# Side-Chain Replacements in a Minibinder for Methylenetetrahydrofolate Reductase

The target was a bacterial methylenetetrahydrofolate reductase.

Target sequence: MTLHETMTNPRRFALLYGTTPPRADAPADRVLGAAARLAQRVAGLPLDGLVVYDVQDETSRTAEPRPFPFLPTLEAPNYGKLLHQLVGKPIITYKCIAAETEATWPGWLDHASRQHGVRYLSLVGLASSRDTRSSLALSRATLLAAAHPAGFVLGGVAIAERHSATRSESQRLIAKARHGCSYFISQAVYDAAPTIQLLSDYVRDCAEQGVTPRRIVLDFVPVGRPQTMSFMRWLGIAIPDATARAILDDAAPLSRSLAICRELLQRILDQPYADQLPLGVAVESVSINRAEIGATIELLHILREVAQERGLLLP

Starting binder sequence: MSPEEQFAAAKKYFDEKILGKGKTINEFAEVMKEIRKKYGGTEAFQMALNYVLKVMDKNKDGEYEDV

Backbone model:
């Protein structure tokens, strides 16, 4: 079964592992070592694929100072090609289109597919109203990618935190689906309520508009340190104060965060929409802290168990 | 071939193509593609990955920070 077939089968719960590429200036030997360490870490896990993120300098998005300095990373297609050879799993490649134009975008698509074998492509748009460097709208970039001869399998992001009655993220997902997106990946989940509201509205709105719901992969991130918590909030992830205190004040904060992720997924899956919406999880670390990266493996097993208990992990 | 013999062959190929050669990321990917073609899914491939990690990440783990 291909990743695309898995991503569209409502009886198949997707299991993904996400990573950010090494720094652009890292020596090539170090990049190979990092990729080998990741491959060793995920060896034997029942993953459907890997996600390679495209980290951008989002300083213009908010007036708040960035908790961790921005350092450019390797292009996601380049690192993804290496990871594919070491892990043997399909790669979902993120691409932020902020620096692309109508003139540059087709060339990027050609290069990504021909040189790096990109097949699964998740597009991310401009994050800041003050950043006008790109003249290419996300909708246009999506339509051009969908028409591209390489036959990309396209995805986008689902951001529950911006969903409201007056600014429907559900309607945004439906528009992206009509432009050619086959799946969506969320931000890290630390508040079930916005996610439940989005998924409920999405299933309802799809039914009303005659749209087959696309898979939504829910992202989960271990957190064991205050600086990691601050960075996640800076990224726009909704983390209730009570939840942040419950984690950081615990004797074992990292383990507490995993238990909370279990409870959040249980609440999200125990809803009427779960029978009508293909779902999945992705796990990642937003830091390079050894313990937080290591905890991603335990978190994957925990979340897989939640899905298994609900009969979602059928062959 | 035994897993040890398969590993020795994979290691030899890696050493000849990669070690000290100043290769690019794309060239690493092509070499690892050939190793995966022959040994993917086997114990020897895991032994090769362990070896690659040992020789390529000798000093500081670029994926991790100091604790």
């Amino acid at each position: 079964m291909t990743l695309h077939e898995t991503m569209t089968n409502p009886r198949r719960f997707a299991l993904l592992y996400g990573t950010t590429p090494p720094r652009a200036d890292a020596p090539a030997d170090r990049v190979l070592g990092a990729a080998a360490r990741l491959a060793q870490r995920v060896a034997g896990l029942p993953l459907d694929g890997l996600v390679v993120y495209d980290v951008q300098d989002e300083t213009s998005r908010t007036a708040e100072p960035r908790p961790f300095p921005f350092l450019p990373t390797l292009e996601a297609p380049n690192y993804g090609k290496l990871l594919h050879q070491l892990v043997g799993k399909p790669i979902i490649t993120y691409k932020c289109i902020a620096a692309e134009t109508e003139a540059t975008w087709p060339g990027w698509l050609d290069h990504a597919s021909r040189q790096h074998g990109v097949r699964y492509l998740s597009l991310v748009g401009l994050a800041s109203s003050r950043d006008t460097r790109s003249s290419l709208a996300l909708s246009r970039a999506t339509l051009l990618a969908a028409a591209h001869p390489a036959g990309f399998v396209l995805g986008g992001v689902a951001i529950a935190e911006r969903h409201s009655a007056t600014r429907s993220e559900s309607q945004r997902l439906i528009a992206k689906a009509r432009h050619g997106c086959s799946y969506f990946i969320s931000q890290a989940v630390y508040d079930a309520a916005p996610t439940i509201q989005l998924l409920s509205d999405y299933v309802r709105d799809c039914a009303e508009q005659g749209v087959t719901p696309r898979r939504i992969v829910l992202d989960f991130v271990p957190v064991g340190r205050p600086q990691t918590m601050s960075f996640m909030r800076w990224l726009g992830i909704a983390i209730p104060d009570a939840t942040a205190r419950a984690i950081l004040d615990d004797a074992a904060p990292l383990s507490r965060s995993l238990a909370i992720c279990r409870e959040l997924l249980q609440r999200i899956l125990d809803q009427p929409y779960a029978d009508q919406l293909p779902l999945g999880v992705a796990v990642e670390s937003v830091s390079i802290n050894r313990a937080e990266i290591g905890a991603t493996i335990e978190l994957l097993h925990i979340l897989r168990e939640v899905a298994q208990e609900r009969g979602l992990l059928l062959p | 071939m035994s897993p040890e013999e398969q590993f020795a062959a994979a290691k030899k190929y890696f050493d000849e193509k990669i070690l000290g050669k100043g290769k690019t990321i794309n060239e690493f990917a092509e070499v690892m593609k050939e190793i995966r073609k022959k040994y993917g899914g086997t114990e020897a491939f895991q032994m090769a990955l362990n070896y690659v990690l040992k020789v390529m990440d000798k000093n500081k783990d670029g994926e991790y920070e100091d604790v």

All structures and changes in binding were predicted by computation, and none was confirmed by measurement.

## Step 1. Val52Ile

Val52, in binder helix 3, rested against target Leu32 and Ala36. With isoleucine there, the binder was predicted to outperform the starting design, and it became the parent. Ile52 kept both partners, and its extra carbon probably filled the space beside them more completely.

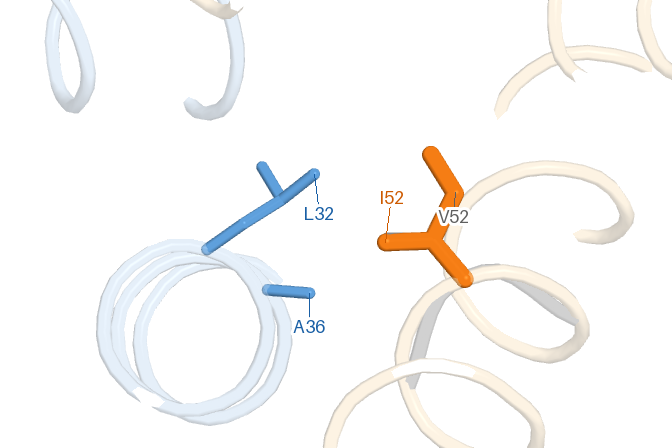
Val52Ile beside target Leu32 and Ala36, with the old side chain gray, the new one orange and target residues blue. These views use one predicted model apiece and draw its polar contacts as dashes; the text follows the consensus of the predictions, so the two can differ.

## Step 2. Leu53Ala

The binder's neighboring Leu53 lay against target Arg37. Leu53Ala was computed to be a stronger binder and was carried forward. Ala53 touched target Ala36 as well as Arg37, and binder Asp57 gained a backbone hydrogen bond with Arg37. Removing leucine may have let the helix settle more comfortably.

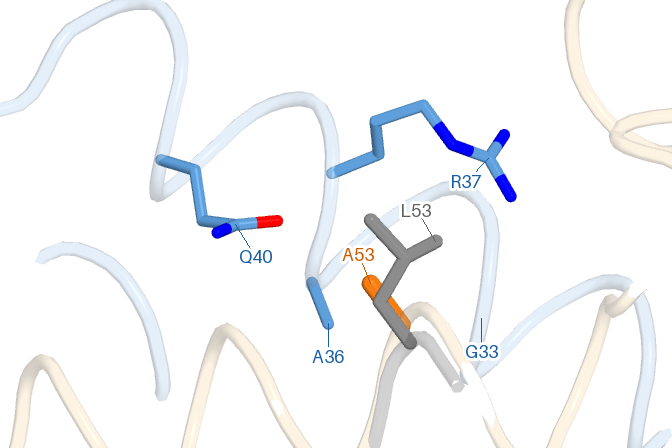
Leu53Ala with target Gly33, Ala36, Arg37 and Gln40.

## Step 3. Lys33Glu

Lys33, in binder helix 2, contacted target Gln85. The charge reversal was predicted to preserve affinity, and the parent was retained. Glu33 still met Gln85, a neutral partner that may accept either charge, although binder Glu30 lost its salt bridge to target Lys81.

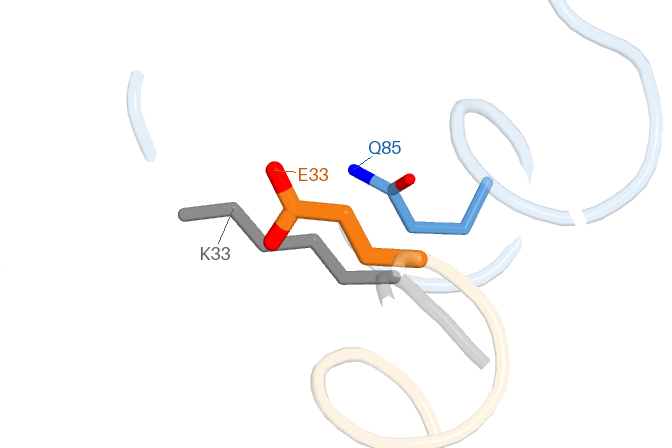
Lys33Glu beside target Gln85.

## Step 4. Gly62Gln

Gly62, in the binder's terminal loop, grazed target Arg30 and Ala34. The modelled effect of glutamine on binding was neutral, so the parent stood. Gln62 instead brushed target Ile288, suggesting that the loop could shift at little cost.

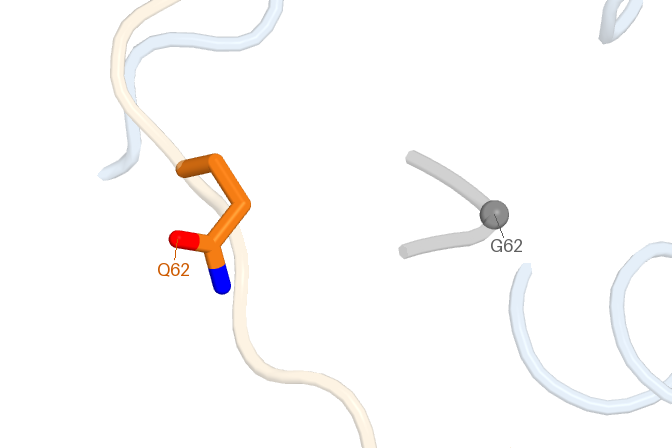
Gly62Gln, with the old binder superimposed on the new pose.

## Step 5. Leu49Ser

Leu49, in binder helix 3, nestled against target Ala39 and Leu86. The serine variant's predicted hold was far looser than the parent's, and it was discarded. Ser49 only skimmed the target, and binder Asn50 lost its hydrogen bond to target Gln40. A small polar side chain probably left this hydrophobic patch poorly covered.

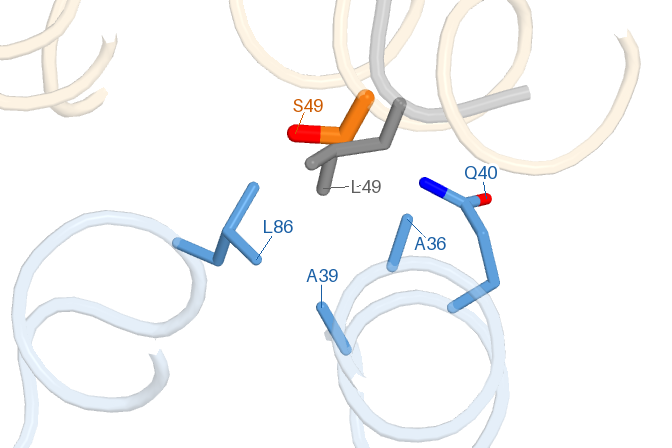
Leu49Ser with target Ala36, Ala39, Gln40 and Leu86.

## Step 6. Ile52Leu

Binder Ile52 sat against target Leu32 and Ala36. Computed binding worsened greatly with leucine, so isoleucine stayed. Leu52 made only glancing contact with those residues and target Leu86. Since these side chains are isomers, shape was the likely cause: valine and isoleucine both branch next to the backbone, whereas leucine branches farther out.

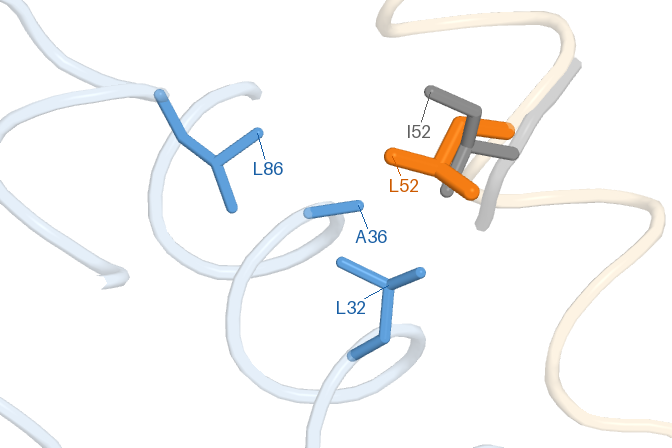
Ile52Leu with target Leu32, Ala36 and Leu86.

## Step 7. Ala53Ile

Binder Ala53 touched target Ala36 and Arg37. The isoleucine variant was predicted to perform like the parent and was not adopted. Ile53 also reached target Gln40, but binder Leu49 lost contact with target Leu86, perhaps offsetting the gain. Bulk alone therefore seemed not to explain leucine's earlier disadvantage here.

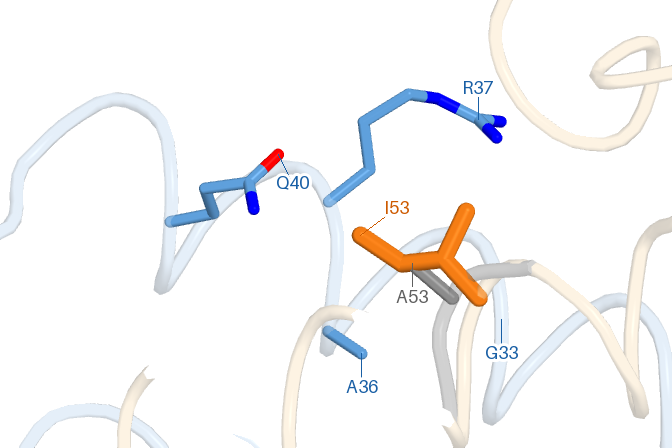
Ala53Ile with target Gly33, Ala36, Arg37 and Gln40.

## Step 8. Ile25Val

Ile25, in binder helix 2, lay among target Ala28, Val31, Asn78 and Leu82. Ile25Val was modelled as an about equally effective binder, leaving the parent unchanged. Val25 kept these partners and added target Leu74, so a smaller branched hydrophobic residue apparently sufficed.

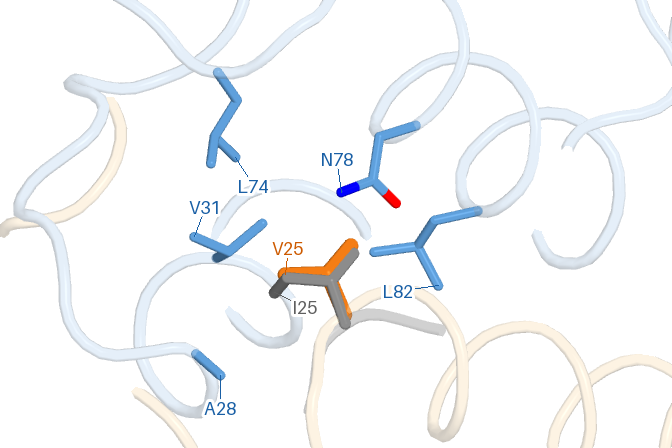
Ile25Val among target Ala28, Val31, Leu74, Asn78 and Leu82.

## Step 9. Ala29Ile

Ala29, in binder helix 2, contacted target Lys81 and Leu82. The prediction classed this replacement as affinity-preserving, and alanine was kept. Ile29 met the same residues. Binder Asn26 gained a hydrogen bond to target Asn78, while binder Ile25 lost some packing and Glu30 its salt bridge, changes that may have cancelled out.

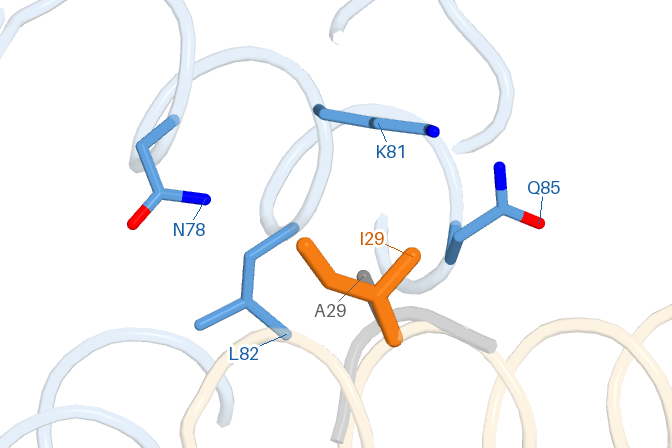
Ala29Ile with target Asn78, Lys81, Leu82 and Gln85.

## Step 10. Met56Leu

Met56, at the end of binder helix 3, leaned on target Asp29 and Leu32. Leucine was computed to be unfavorable for binding and was set aside. Leu56 retained both partners, so its own contacts did not explain the decline, although contacts in the binder's terminal loop were rearranged.

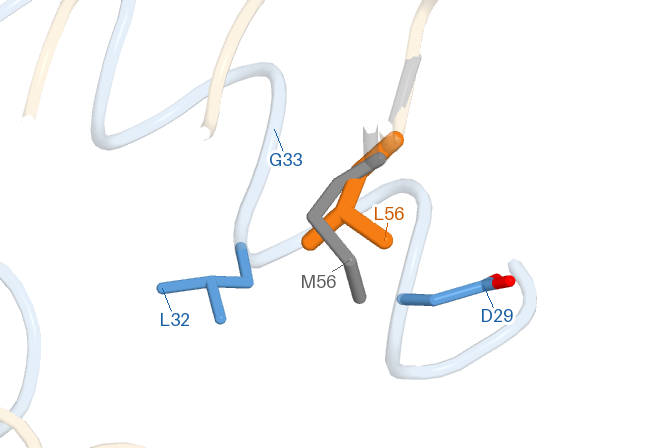
Met56Leu beside target Asp29, Leu32 and Gly33.

## Step 11. Met56Trp

Binder Met56, still against target Asp29 and Leu32, was next replaced by tryptophan. The variant's expected hold was much looser, and the parent remained. Trp56 kept both contacts and even hydrogen-bonded to Asp29. Its bulk may have disturbed the adjoining loop: binder Asp57 lost its backbone hydrogen bond with target Arg37, and binder Lys58 approached the like-charged target Arg30.

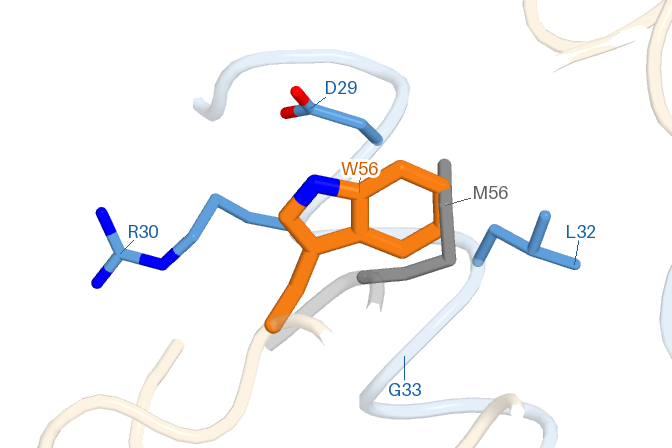
Met56Trp with target Asp29, Arg30, Leu32 and Gly33.

## Step 12. Ile25Glu

Binder Ile25 occupied the patch formed by target Ala28, Val31, Asn78 and Leu82. Predicted binding worsened sharply with glutamate, which was rejected. The complex could not be modelled reliably, so the new contacts were unknown. The cost of burying a charge on a largely nonpolar surface was a plausible cause.

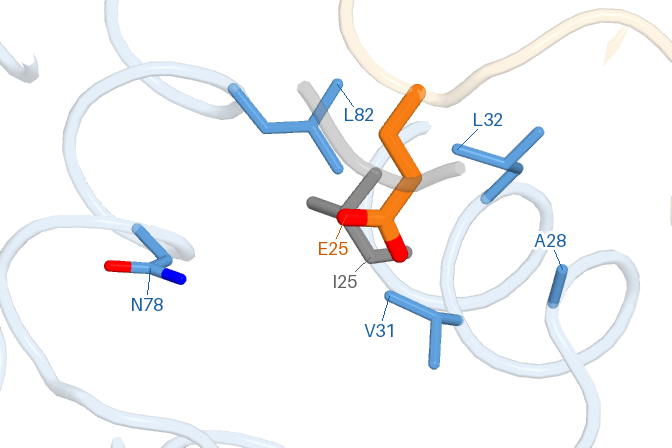
Ile25Glu with target Ala28, Val31, Leu32, Asn78 and Leu82.

## Step 13. Phe28Met

Phe28, in binder helix 2, pressed against target Ala28, Asp29 and Leu32. The methionine variant was predicted to outperform the parent and took its place. Met28 kept the same partners, and binder Ile18 now reached target Leu32. A flexible chain may have fitted around that leucine better than a rigid ring.

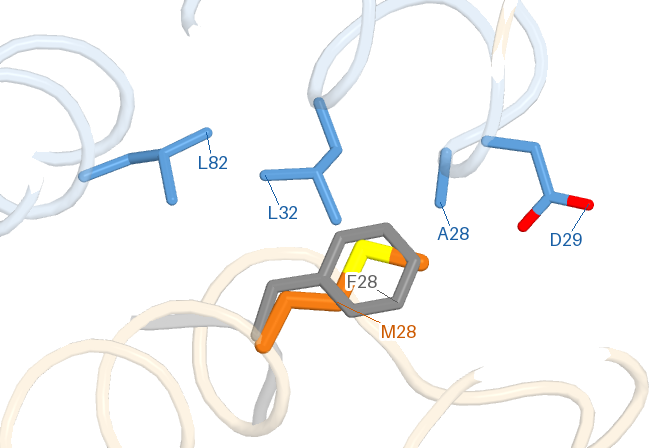
Phe28Met with target Ala28, Asp29, Leu32 and Leu82.

## Step 14. Met56Gln

In the new parent, Met56 again touched target Asp29 and Leu32. Met56Gln was computed to be a weaker binder and was dropped. Gln56 kept both contacts and added target Gly33. Although similar to methionine in length, glutamine ends in a polar amide, which probably suited Leu32 less well.

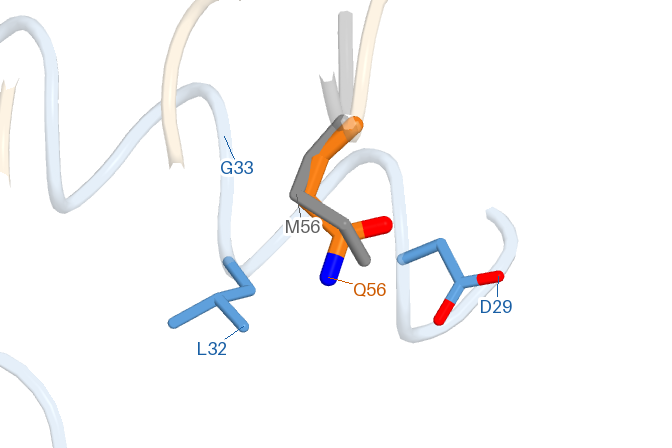
Met56Gln beside target Asp29, Leu32 and Gly33.

## The final design and what the target wants

The best design was Phe28Met+Val52Ile+Leu53Ala, predicted with a confident interface to bind far better than the starting design.

Final binder sequence: MSPEEQFAAAKKYFDEKILGKGKTINEMAEVMKEIRKKYGGTEAFQMALNYIAKVMDKNKDGEYEDV

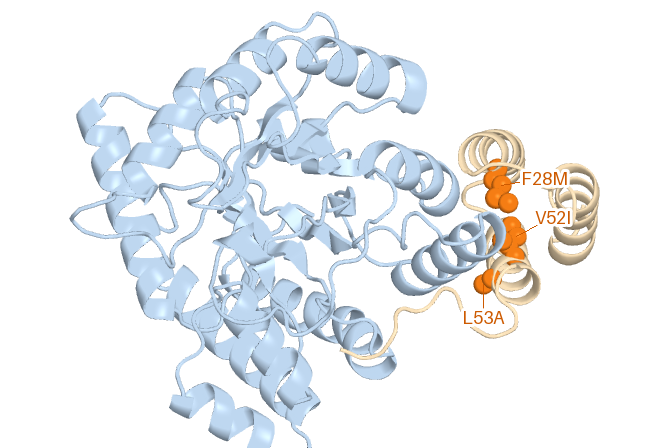
The final complex, with the target pale blue, the binder pale orange and the side chains of Phe28Met+Val52Ile+Leu53Ala as orange spheres.

The predictions favored a hydrophobic face on binder helices 2 and 3, fitted around target Leu32, Ala36, Leu82 and Leu86. On the binder, this meant isoleucine or valine at position 25, leucine at 49, isoleucine at 52, and flexible methionine at 28 and 56. Alanine or isoleucine served at 53, while positions 29, 33 and 62 each tolerated the one replacement tried.

The predictions disfavored polar or charged residues within that face, as with Glu25, Ser49 and Gln56. Hydrophobicity alone was not enough, however: leucine at 52, 53 or 56 and tryptophan at 56 were also choices to avoid, suggesting that each side chain had to match the shape of its site as well as its chemistry.